# Designing an antibody for a rotifer GST C-terminal domain

How does an antibody hold on to a surface where acidic side chains, glutamines and hydrophobic groups lie side by side? Burying a hydrophobic group is usually rewarding, but a polar group that gives up its water needs a new partner. That is the problem posed by this site on the GST C-terminal domain-containing protein of Rotaria sordida, built mostly from helices and a short acidic loop.

The target sequence: MGTTPQEEALVMMLCEEAHDVRAKFRALCNKPNGGSDAEKNEFLATVLGVFFKQLDALLSKQNRKFAVSDEPTVADFLLYEYIDYCLSFDDEHKLLEQYPNVQQLLQQIQELPELKEYIATTHAQVPINIKSAKFGATVIKQK

The starting antibody Fv: VH: EVQLVESGGGLVQPGGSLRLSCAASGFYGISSSDHWVRQAPGKGLEWVASIKPSSGKIYYADSVKGRFTISADTSKNTAYLQMNSLRAEDTAVYYCARRTLVGYLAYWGQGTLVTVSS VL: DIQMTQSPSSLSASVGDRVTITCRASQSVSNKLAWYQQKPGKAPKLLIYSASLLQSGVPSRFSGSRSGTDFTLTISSLQPEDFATYYCQQLYSYPFTFGQGTKVEIK

Predicted starting complex, target first:
């Protein structure tokens, strides 16, 4: 959590935006026929693309090591986790290349020793292997 | 931090087989992929094969299609390269590398030498 | 397949020199270009990703740039530890091809 009211509000906003993207990702994965390639590409171009554009712009106006402050917050870990899920649709991570500030943020988070434990806890709690979805059915456990 | 260690290299006769392993430590993200890159003695780098377990996508260089098989067991944090019908031109140091969410092929093993000689 | 043509194939330089290495793609690869450093007996080490972004732990004297299908790695002031072979790689489409390498030697 951030240490000022402004930082706390930003943490909450980023977490809510990440949850909204995740909800749309999960809705696509839960369709009876699963996500088609066309539906996955539309999600990347619209939902995730808009999110990345807004996030990259936010980061470009700031001189912080992480999304909210110079210390990691829960927003950083949620951002990494949810973007990682969503980019499973994008084998070469083509969308991400357009957003250098997002890439730099994710690189900083990726090198945090706490990330391994965060991913281990959340992957165990997230039902990636959903019967009606094509994504994630064969690769869940990473502990 | 992700660390990779290859094993399984050695000397083998033409037409023989070897199985390379790439044991990793650190997290394995959903979007992660594993790659094999080789380097013949005194030569440059050549990409060989890739696997992305989340999508099941697998790709091979034309020079190894039909002879090599890449696989992964994410529960063991390990990737494999089964090499069959080996030829002299397959002689190289074989590196495994991991692409995570960011940084392309940021993590590499030390390499394992495969020598194909009669 | 996308061909990556590096130039020069080798060069000699003195400590403190500005060194540039170029890599040309046979077609557009967007920003999906990486630069690696490799020392004898060692694995390649990622220096630059996404054409211009510096990998963590890499000194700021290294930089990358793009102009269309032409990519440049620059070392602003060559240090003794920078004598190595450098490779570019495109990660736009399979097969993920490398350039042939550029050997940087001390003069």
């Amino acid at each position: 959590m951030g240490t000022t009211p402004q930082e706390e509000a930003l943490v909450m906003m980023l977490c809510e935006e990440a949850h909204d993207v995740r909800a749309k990702f999960r809705a696509l994965c839960n369709k009876p026929n699963g996500g088609s390639d066309a539906e996955k590409n539309e999600f990347l171009a619209t939902v995730l693309g808009v999110f990345f554009k807004q996030l990259d712009a936010l980061l470009s106006k700031q001189n912080r090591k992480f999304a909210v402050s110079d210390e990691p917050t829960v927003a950083d870990f949620l951002l990494y986790e949810y973007i990682d899920y969503c980019l499973s649709f994008d084998d070469e991570h083509k969308l991400l290349e357009q957003y250098p500030n997002v890439q730099q943020l994710l690189q900083q988070i990726q090198e945090l020793p706490e990330l391994k434990e965060y991913i281990a806890t959340t992957h165990a709690q997230v039902p990636i292997n959903i019967k009606s979805a094509k994504f994630g059915a064969t690769v869940i456990k990473q502990k | 931090e992700v660390q990779l260690v290859e094993s399984g290299g050695g000397l083998v006769q033409p037409g023989g087989s070897l199985r390379l392993s790439c044991a990793a430590s650190g997290f394995y993200g959903i979007s992660s992929s594993d790659h094999w890159v080789r380097q013949a003695p005194g030569k440059g780098l050549e990409w060989v094969a890739s696997i992305k377990p989340s999508s099941g996508k697998i790709y091979y260089a034309d020079s190894v299609k039909g002879r090599f098989t890449i696989s992964a067991d994410t529960s063991k944090n390990t990737a494999y390269l089964q090499m069959n019908s080996l030829r002299a031109e397959d002689t190289a140091v074989y590196y495994c590398a991991r692409r995570t969410l960011v940084g392309y092929l940021a993590y590499w093993g030390q390499g394992t030498l495969v020598t194909v000689s009669s | 397949d996308i061909q990556m043509t590096q130039s020069p194939s080798s060069l000699s330089a003195s400590v403190g020199d500005r060194v540039t290495i170029t890599c040309r793609a046979s077609q557009s690869v967007s920003n999906k270009l990486a630069w690696y450093q490799q020392k004898p007996g060692k694995a390649p080490k990622l220096l630059i990703y996404s054409a211009s972004l510096l990998q963590s732990g890499v000194p700021s004297r290294f930089s990358g740039s793009r102009s269309g299908t032409d990519f440049t790695l620059t070392i602003s002031s060559l240090q003794p530890e920078d004598f190595a072979t450098y490779y570019c790689q495109q990660l736009y489409s399979y097969p993920f091809t490398f350039g042939q390498g550029t050997k940087v030697e001390i003069k």

H: marks the binder's heavy chain and L: its light chain, while target residues have no prefix. Numbering runs sequentially along each chain rather than by an antibody scheme. Every structure and outcome here is computed, and none is measured at the bench.

In the starting model, H:L101 and H:V102 of CDR-H3 rest against the helices near L106, and H:F27 lies against Y80 and L115. H:K52 reaches D91 in the loop, and the light chain meets Q103 and Q107. Each round alters the running best, which at first is this design.

## Round 1: H:G29Q

Does H:G29Q, in CDR-H1, reduce the binder's affinity for the target?

Prediction: No, it leaves it about as is. The glycine only grazes D84, whereas glutamine lies against Y80 and hydrogen-bonds to it. But the binder shifts, H:F27 trades Y80 for I119, and H:K52 loses its salt bridge to D91. Gains and losses appear to cancel, and we keep the starting design.

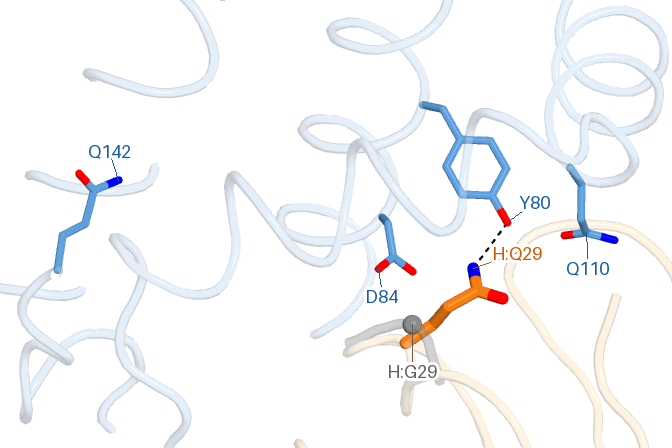
H:G29Q is shown with the old residue in gray, the new one in orange, and target residues Y80, D84, Q110 and Q142 in blue. Only one of the repeated predictions is pictured each time, with dashes for its possible hydrogen bonds; only those that persist from model to model count as bonds in the text.

## Round 2: L:Y94R

Tell me plainly: does L:Y94R, in CDR-L3, help or harm binding?

Prediction: It helps. Tyrosine hardly reaches E92, but arginine forms salt bridges with D91 and E92. A long, positive side chain seems to suit this acidic loop, even though H:K52 gives up its salt bridge to D91 and H:S55 its hydrogen bond. The change joins the running best.

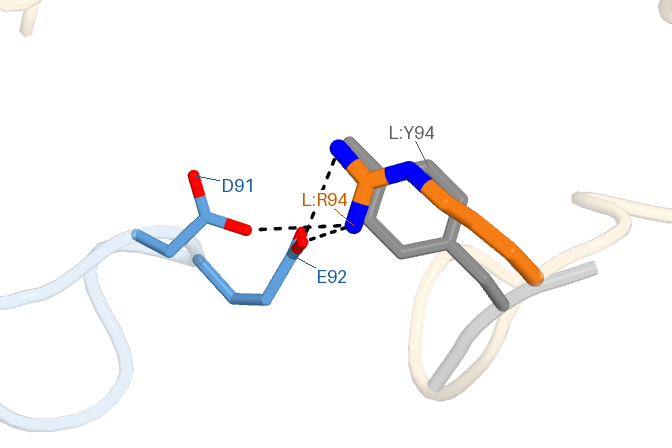
L:Y94R is shown with target residues D91 and E92.

## Round 3: H:A106D

Suppose we swap in H:A106D, in CDR-H3. Is that an upgrade for binding?

Prediction: Yes, an upgrade. Alanine has no lasting contact with the target, while aspartate hydrogen-bonds to Q107 and Q110. Glutamine amides are good donors for a carboxylate, which probably explains the gain. Meanwhile H:K52 exchanges its bonds to the target backbone for a salt bridge with D91, which H:K57 also pairs with. We carry the change forward.

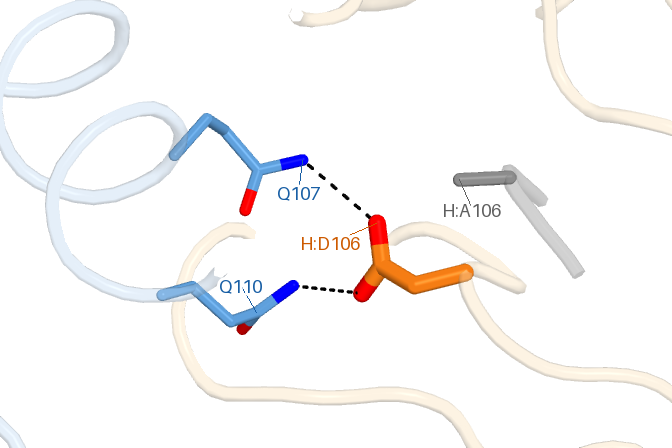
H:A106D is shown with target residues Q107 and Q110.

## Round 4: H:S55D

Does H:S55D, in CDR-H2, reduce affinity?

Prediction: Yes, it reduces it sharply. Serine sits at the fringe of D91, and aspartate merely brushes S88. The salt bridges from H:K52 and H:K57 to D91 disappear. A likely reason is that the new negative charge repels D91 and competes for those lysines. Serine stays.

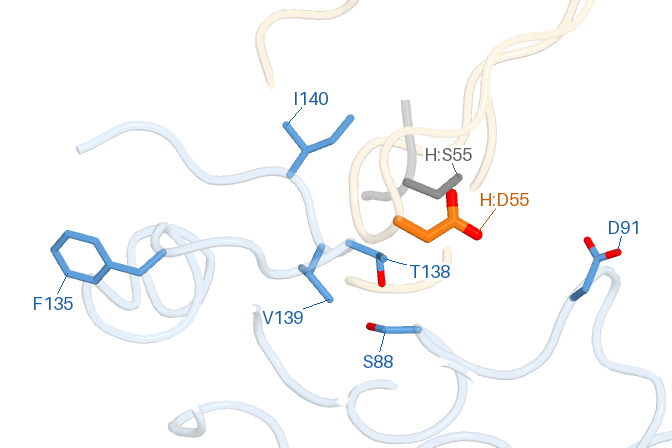
H:S55D is shown with target residues including S88, D91, F135 and V139.

## Round 5: H:I30H and H:K52R

Take H:I30H in CDR-H1 together with H:K52R in CDR-H2. Does the pair help or harm binding?

Prediction: It helps. Histidine keeps the backbone hydrogen bond to D84 and the packing against Y85 that isoleucine makes. It lets go of I128, but leans on D84 and adds a hydrogen bond to Y85.

Where lysine offers only a salt bridge to D91, arginine also hydrogen-bonds to H93 and to the backbone of L87, S88 and D90. Its broad guanidinium group can donate in several directions at once, which plausibly suits the loop. Both changes enter the running best, and this round cannot divide the credit between them.

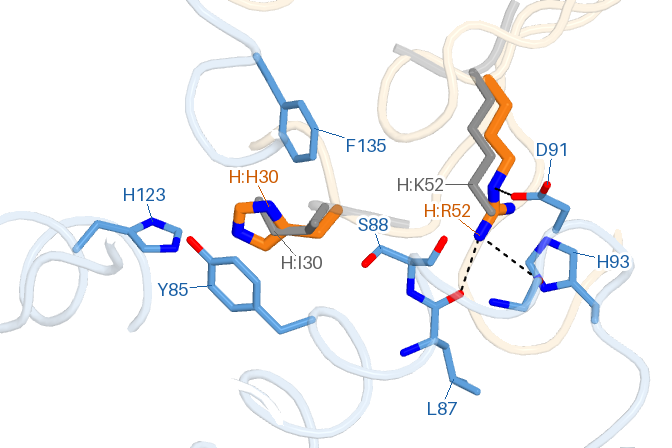
H:I30H and H:K52R are shown with target residues including Y85, L87, S88, D90, D91 and H93.

## Round 6: H:L101V

Suppose we shorten a CDR-H3 side chain with H:L101V. Is that an upgrade?

Prediction: No, more of a wash. Like leucine, valine nestles against Y80, D84 and L106, with its backbone bonded to H93. The smaller aliphatic group apparently does the same job. The running best keeps leucine.

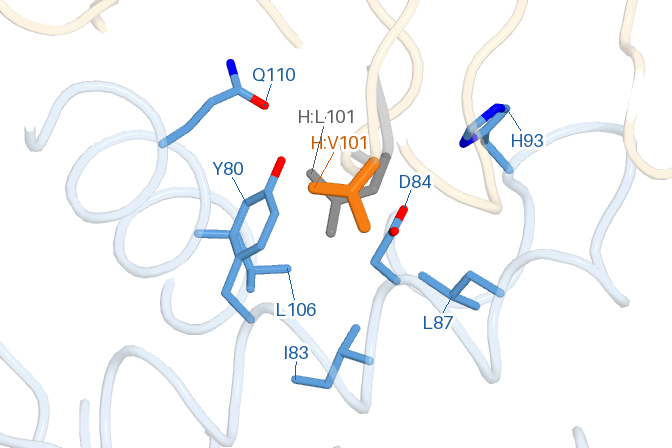
H:L101V is shown with target residues including Y80, D84, H93 and L106.

## Round 7: H:Y107W

Does H:Y107W, at the end of CDR-H3, weaken binding?

Prediction: No, it stays much the same. Tyrosine hydrogen-bonds to Q110 and E111. Tryptophan keeps the bond to E111 and still lies against Q110, though it no longer bonds to it. Either ring seems adequate, and tyrosine remains.

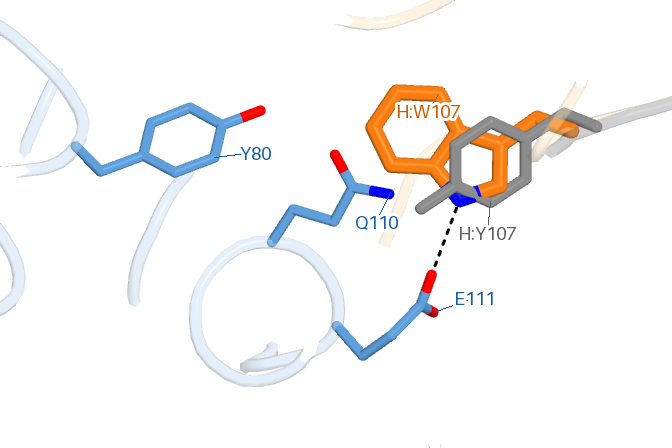
H:Y107W is shown with target residues Y80, Q110 and E111.

## Round 8: H:R99S

Plainly, does H:R99S, in CDR-H3, help or harm binding?

Prediction: Neither, really. Arginine rests against H93, and serine makes no persistent contact. H:R52 also loses its bond to the S88 backbone, and L:N31 its packing with E97. H:R99 has no salt bridge to the target, which may be why its charge is dispensable. The change is not kept.

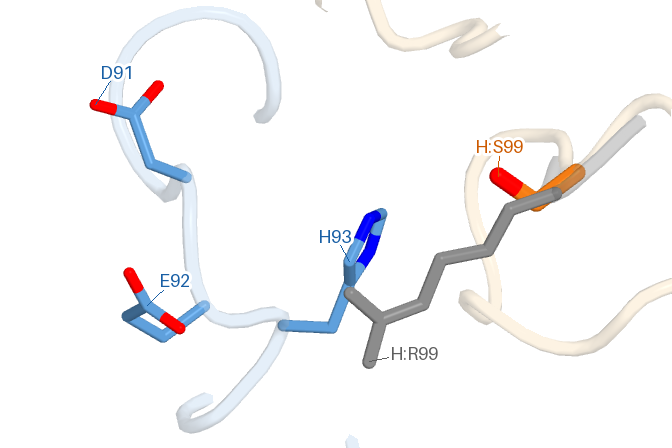
H:R99S is shown with target residues D91, E92 and H93.

## Round 9: H:L101P

Suppose we put H:L101P into CDR-H3. Would that be an upgrade?

Prediction: No, a downgrade. Proline retains the D84 contact and the backbone bond to H93, but loses leucine's hold on Y80 and L106. Valine preserves that hold, so lost hydrophobic packing is a reasonable explanation, perhaps along with proline's constraint on the backbone. Elsewhere, D91 gains a hydrogen bond from H:Y59 but loses its salt bridge with H:K57. Leucine stays.

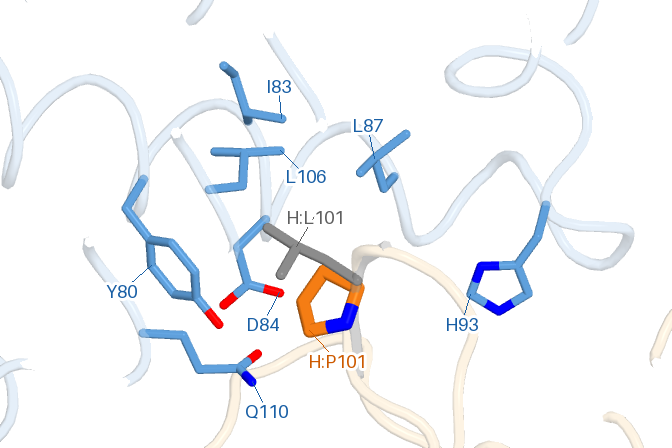
H:L101P is shown with target residues including Y80, D84, H93 and L106.

## Round 10: H:I58N and H:L101Y

Do H:I58N in CDR-H2 and H:L101Y in CDR-H3 together reduce affinity?

Prediction: Yes, by a wide margin. Neither isoleucine nor asparagine at H:58 engages the target steadily. Tyrosine reaches beyond leucine's partners to L87, L96 and Q110, and hydrogen-bonds to Y80 and D84. Yet its backbone bond moves from H93 to Q103, the binder repositions, and H:F27 leaves Y80, L115 and I119.

The ring may be too large for the original fit, although an effect of H:I58N cannot be excluded. A residue can gain contacts while the design as a whole suffers. We keep neither change.

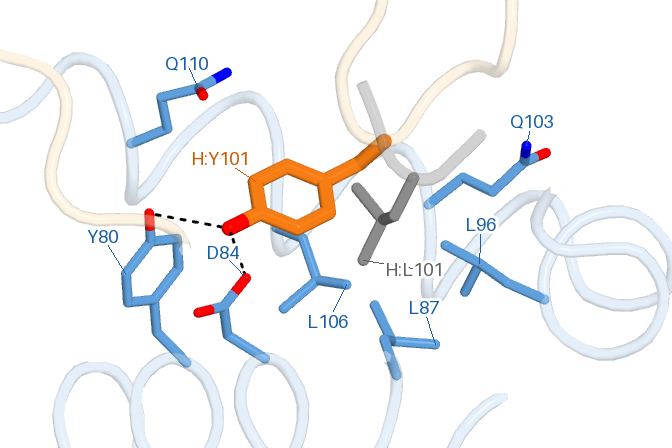
H:L101Y is shown with the old binder laid onto the new pose, among target residues including Y80, D84, Q103 and L106.

## Round 11: H:R52S

Tell me, does H:R52S, in CDR-H2, help or harm binding?

Prediction: It harms it badly. Serine manages a hydrogen bond to D91, but arginine's salt bridge and its bonds to H93 and the target backbone are gone. H:K57 loses D91 as well. With lysine also pairing with D91 from this position, the inference is that reach and positive charge matter here. Arginine stays.

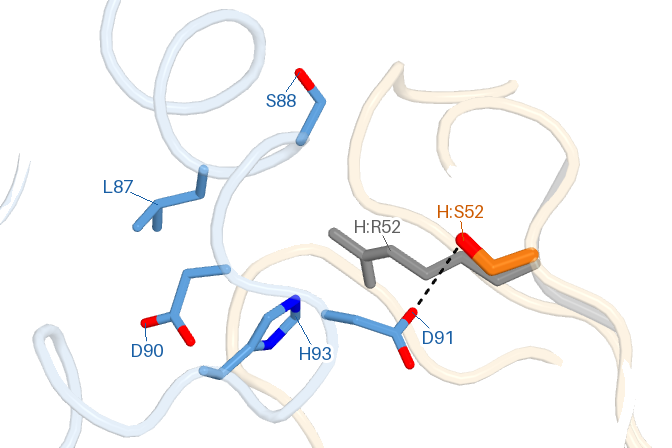
H:R52S is shown with target residues L87, S88, D90, D91 and H93.

## Round 12: H:R99I

Suppose CDR-H3 takes H:R99I. Is that an upgrade?

Prediction: No, it comes out about even. Isoleucine lies against H93 as arginine does. H:S31 gains a backbone bond to H93, while L:K32 loses its bond to the E92 backbone. Taken with serine, this suggests that H:99 asks little of its side chain. The running best is unchanged.

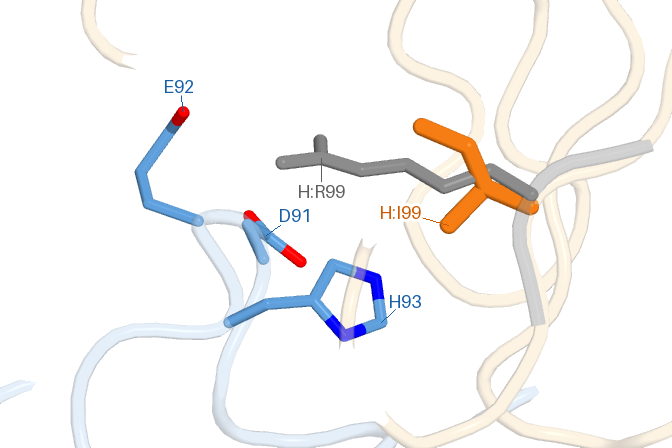
H:R99I is shown with target residues D91, E92 and H93.

## Round 13: H:V102W

Does H:V102W, in CDR-H3, lower affinity?

Prediction: Yes, it lowers it greatly. Valine fits against Q103 and L106. Tryptophan meets Q107 instead, and nearby H:T100 loses its hydrogen bond to Q110. The indole is probably too bulky for the space that valine fills, so valine remains.

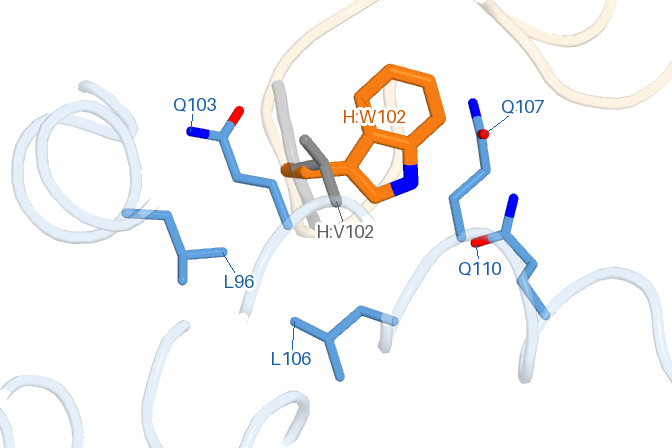
H:V102W is shown with target residues L96, Q103, L106, Q107 and Q110.

## Round 14: H:F27W

Which is it for H:F27W, in CDR-H1: help or harm?

Prediction: Neither, really. Tryptophan keeps phenylalanine's contacts with Y80, L115 and I119 and extends to Q110 and K116. There seems to be room for the larger ring, but the added contact brings no evident benefit. We keep phenylalanine.

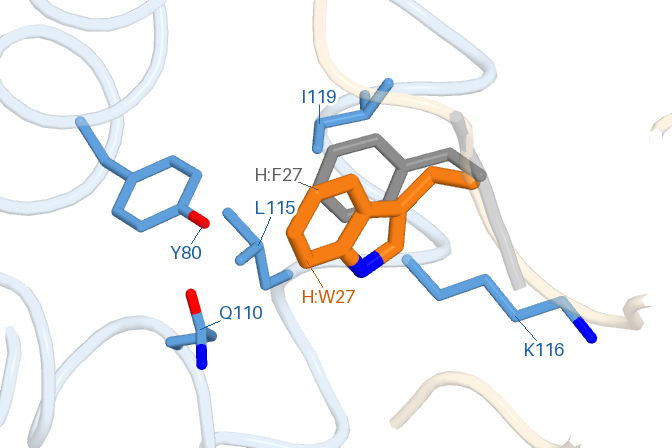
H:F27W is shown with target residues Y80, Q110, L115, K116 and I119.

## Round 15: L:S30A

Suppose we swap in L:S30A, in CDR-L1. Would binding be upgraded?

Prediction: No, it is a wash. Serine hydrogen-bonds to E97, and alanine finds no regular partner. Perhaps water serves E97 about as well as the hydroxyl does. The running best keeps serine.

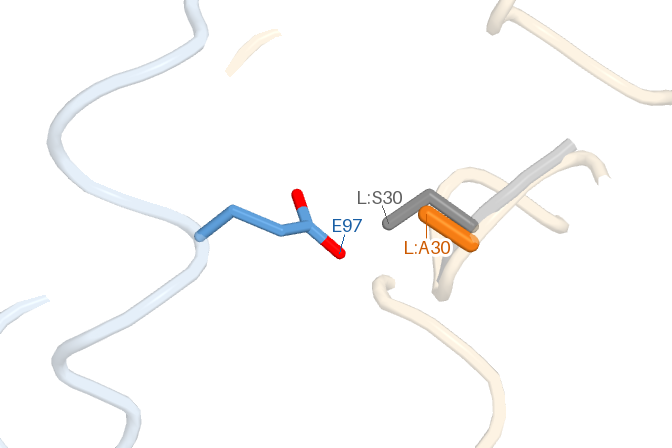
L:S30A is shown with target residue E97.

## Round 16: L:S56L

Does L:S56L, in CDR-L2, reduce affinity?

Prediction: No, it leaves it roughly where it is. Serine only skims Q107 and E111. Leucine settles against Q108 and E111, and H:Y107 adds packing with E111. Covering such polar residues with hydrocarbon probably earns little, and the change is set aside.

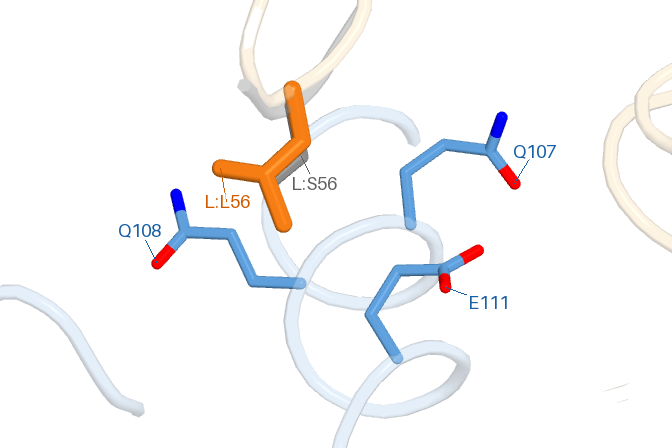
L:S56L is shown with target residues Q107, Q108 and E111.

## Round 17: L:Y49W

Tell me plainly: does L:Y49W, in the light-chain framework, help or harm binding?

Prediction: It harms it. Tyrosine rests on Q107, whereas tryptophan spreads over Q103, Q104 and Q107, and L:L53 loses touch with P100. Crowding of that neighbor is possible, but the contacts do not clearly explain the decline. Tyrosine stays.

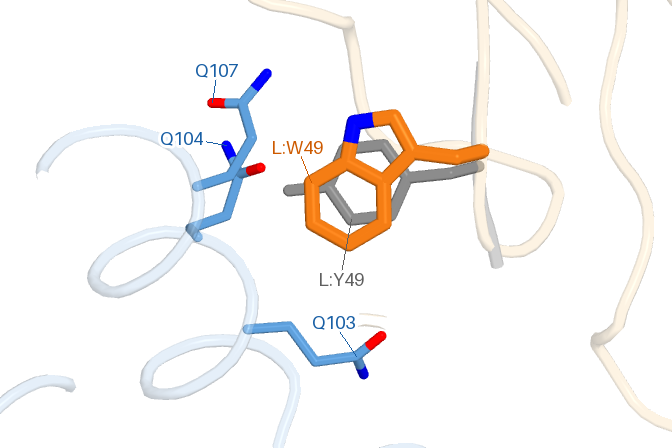
L:Y49W is shown with target residues Q103, Q104 and Q107.

## The resulting design

The overall best carries L:Y94R, H:A106D, H:I30H and H:K52R. It is predicted to be far better than the start, and its interface is modelled with confidence.

Its sequence: VH: EVQLVESGGGLVQPGGSLRLSCAASGFYGHSSSDHWVRQAPGKGLEWVASIRPSSGKIYYADSVKGRFTISADTSKNTAYLQMNSLRAEDTAVYYCARRTLVGYLDYWGQGTLVTVSS VL: DIQMTQSPSSLSASVGDRVTITCRASQSVSNKLAWYQQKPGKAPKLLIYSASLLQSGVPSRFSGSRSGTDFTLTISSLQPEDFATYYCQQLYSRPFTFGQGTKVEIK

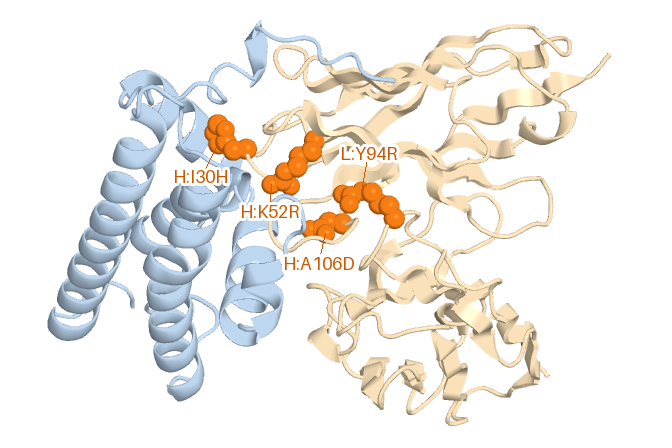
The whole final complex is shown with the target in pale blue, the binder in pale orange, and side chains that differ from the start as orange spheres.

## What does this target want from a binder?

At the acidic loop, the predictions favor long, positive side chains. H:R52 pairs with D91 and bonds to the nearby backbone, supported by H:K57 at D91 and L:R94 at E92. On the helices, they favor hydrogen-bond partners: aspartate at H:106 for Q110, and possibly histidine at H:30 for Y85, though that change is never tested alone.

For packing, they favor modest aliphatic side chains, leucine or valine at H:101 and valine at H:102, both against the target's L106. Phenylalanine and tryptophan serve about equally at H:27, over Y80, L115 and I119. Positions H:29, H:99, H:107, L:30 and L:56 tolerate the substitutions tried without gaining from them.

The predictions argue against aspartate at H:55, a short side chain like serine at H:52, proline at H:101, and tryptophan at H:102 or L:49. Tyrosine at H:101 is suspect too, although it appears only alongside another change. Overall, they favor well-placed charges and hydrogen bonds around a compact hydrophobic center.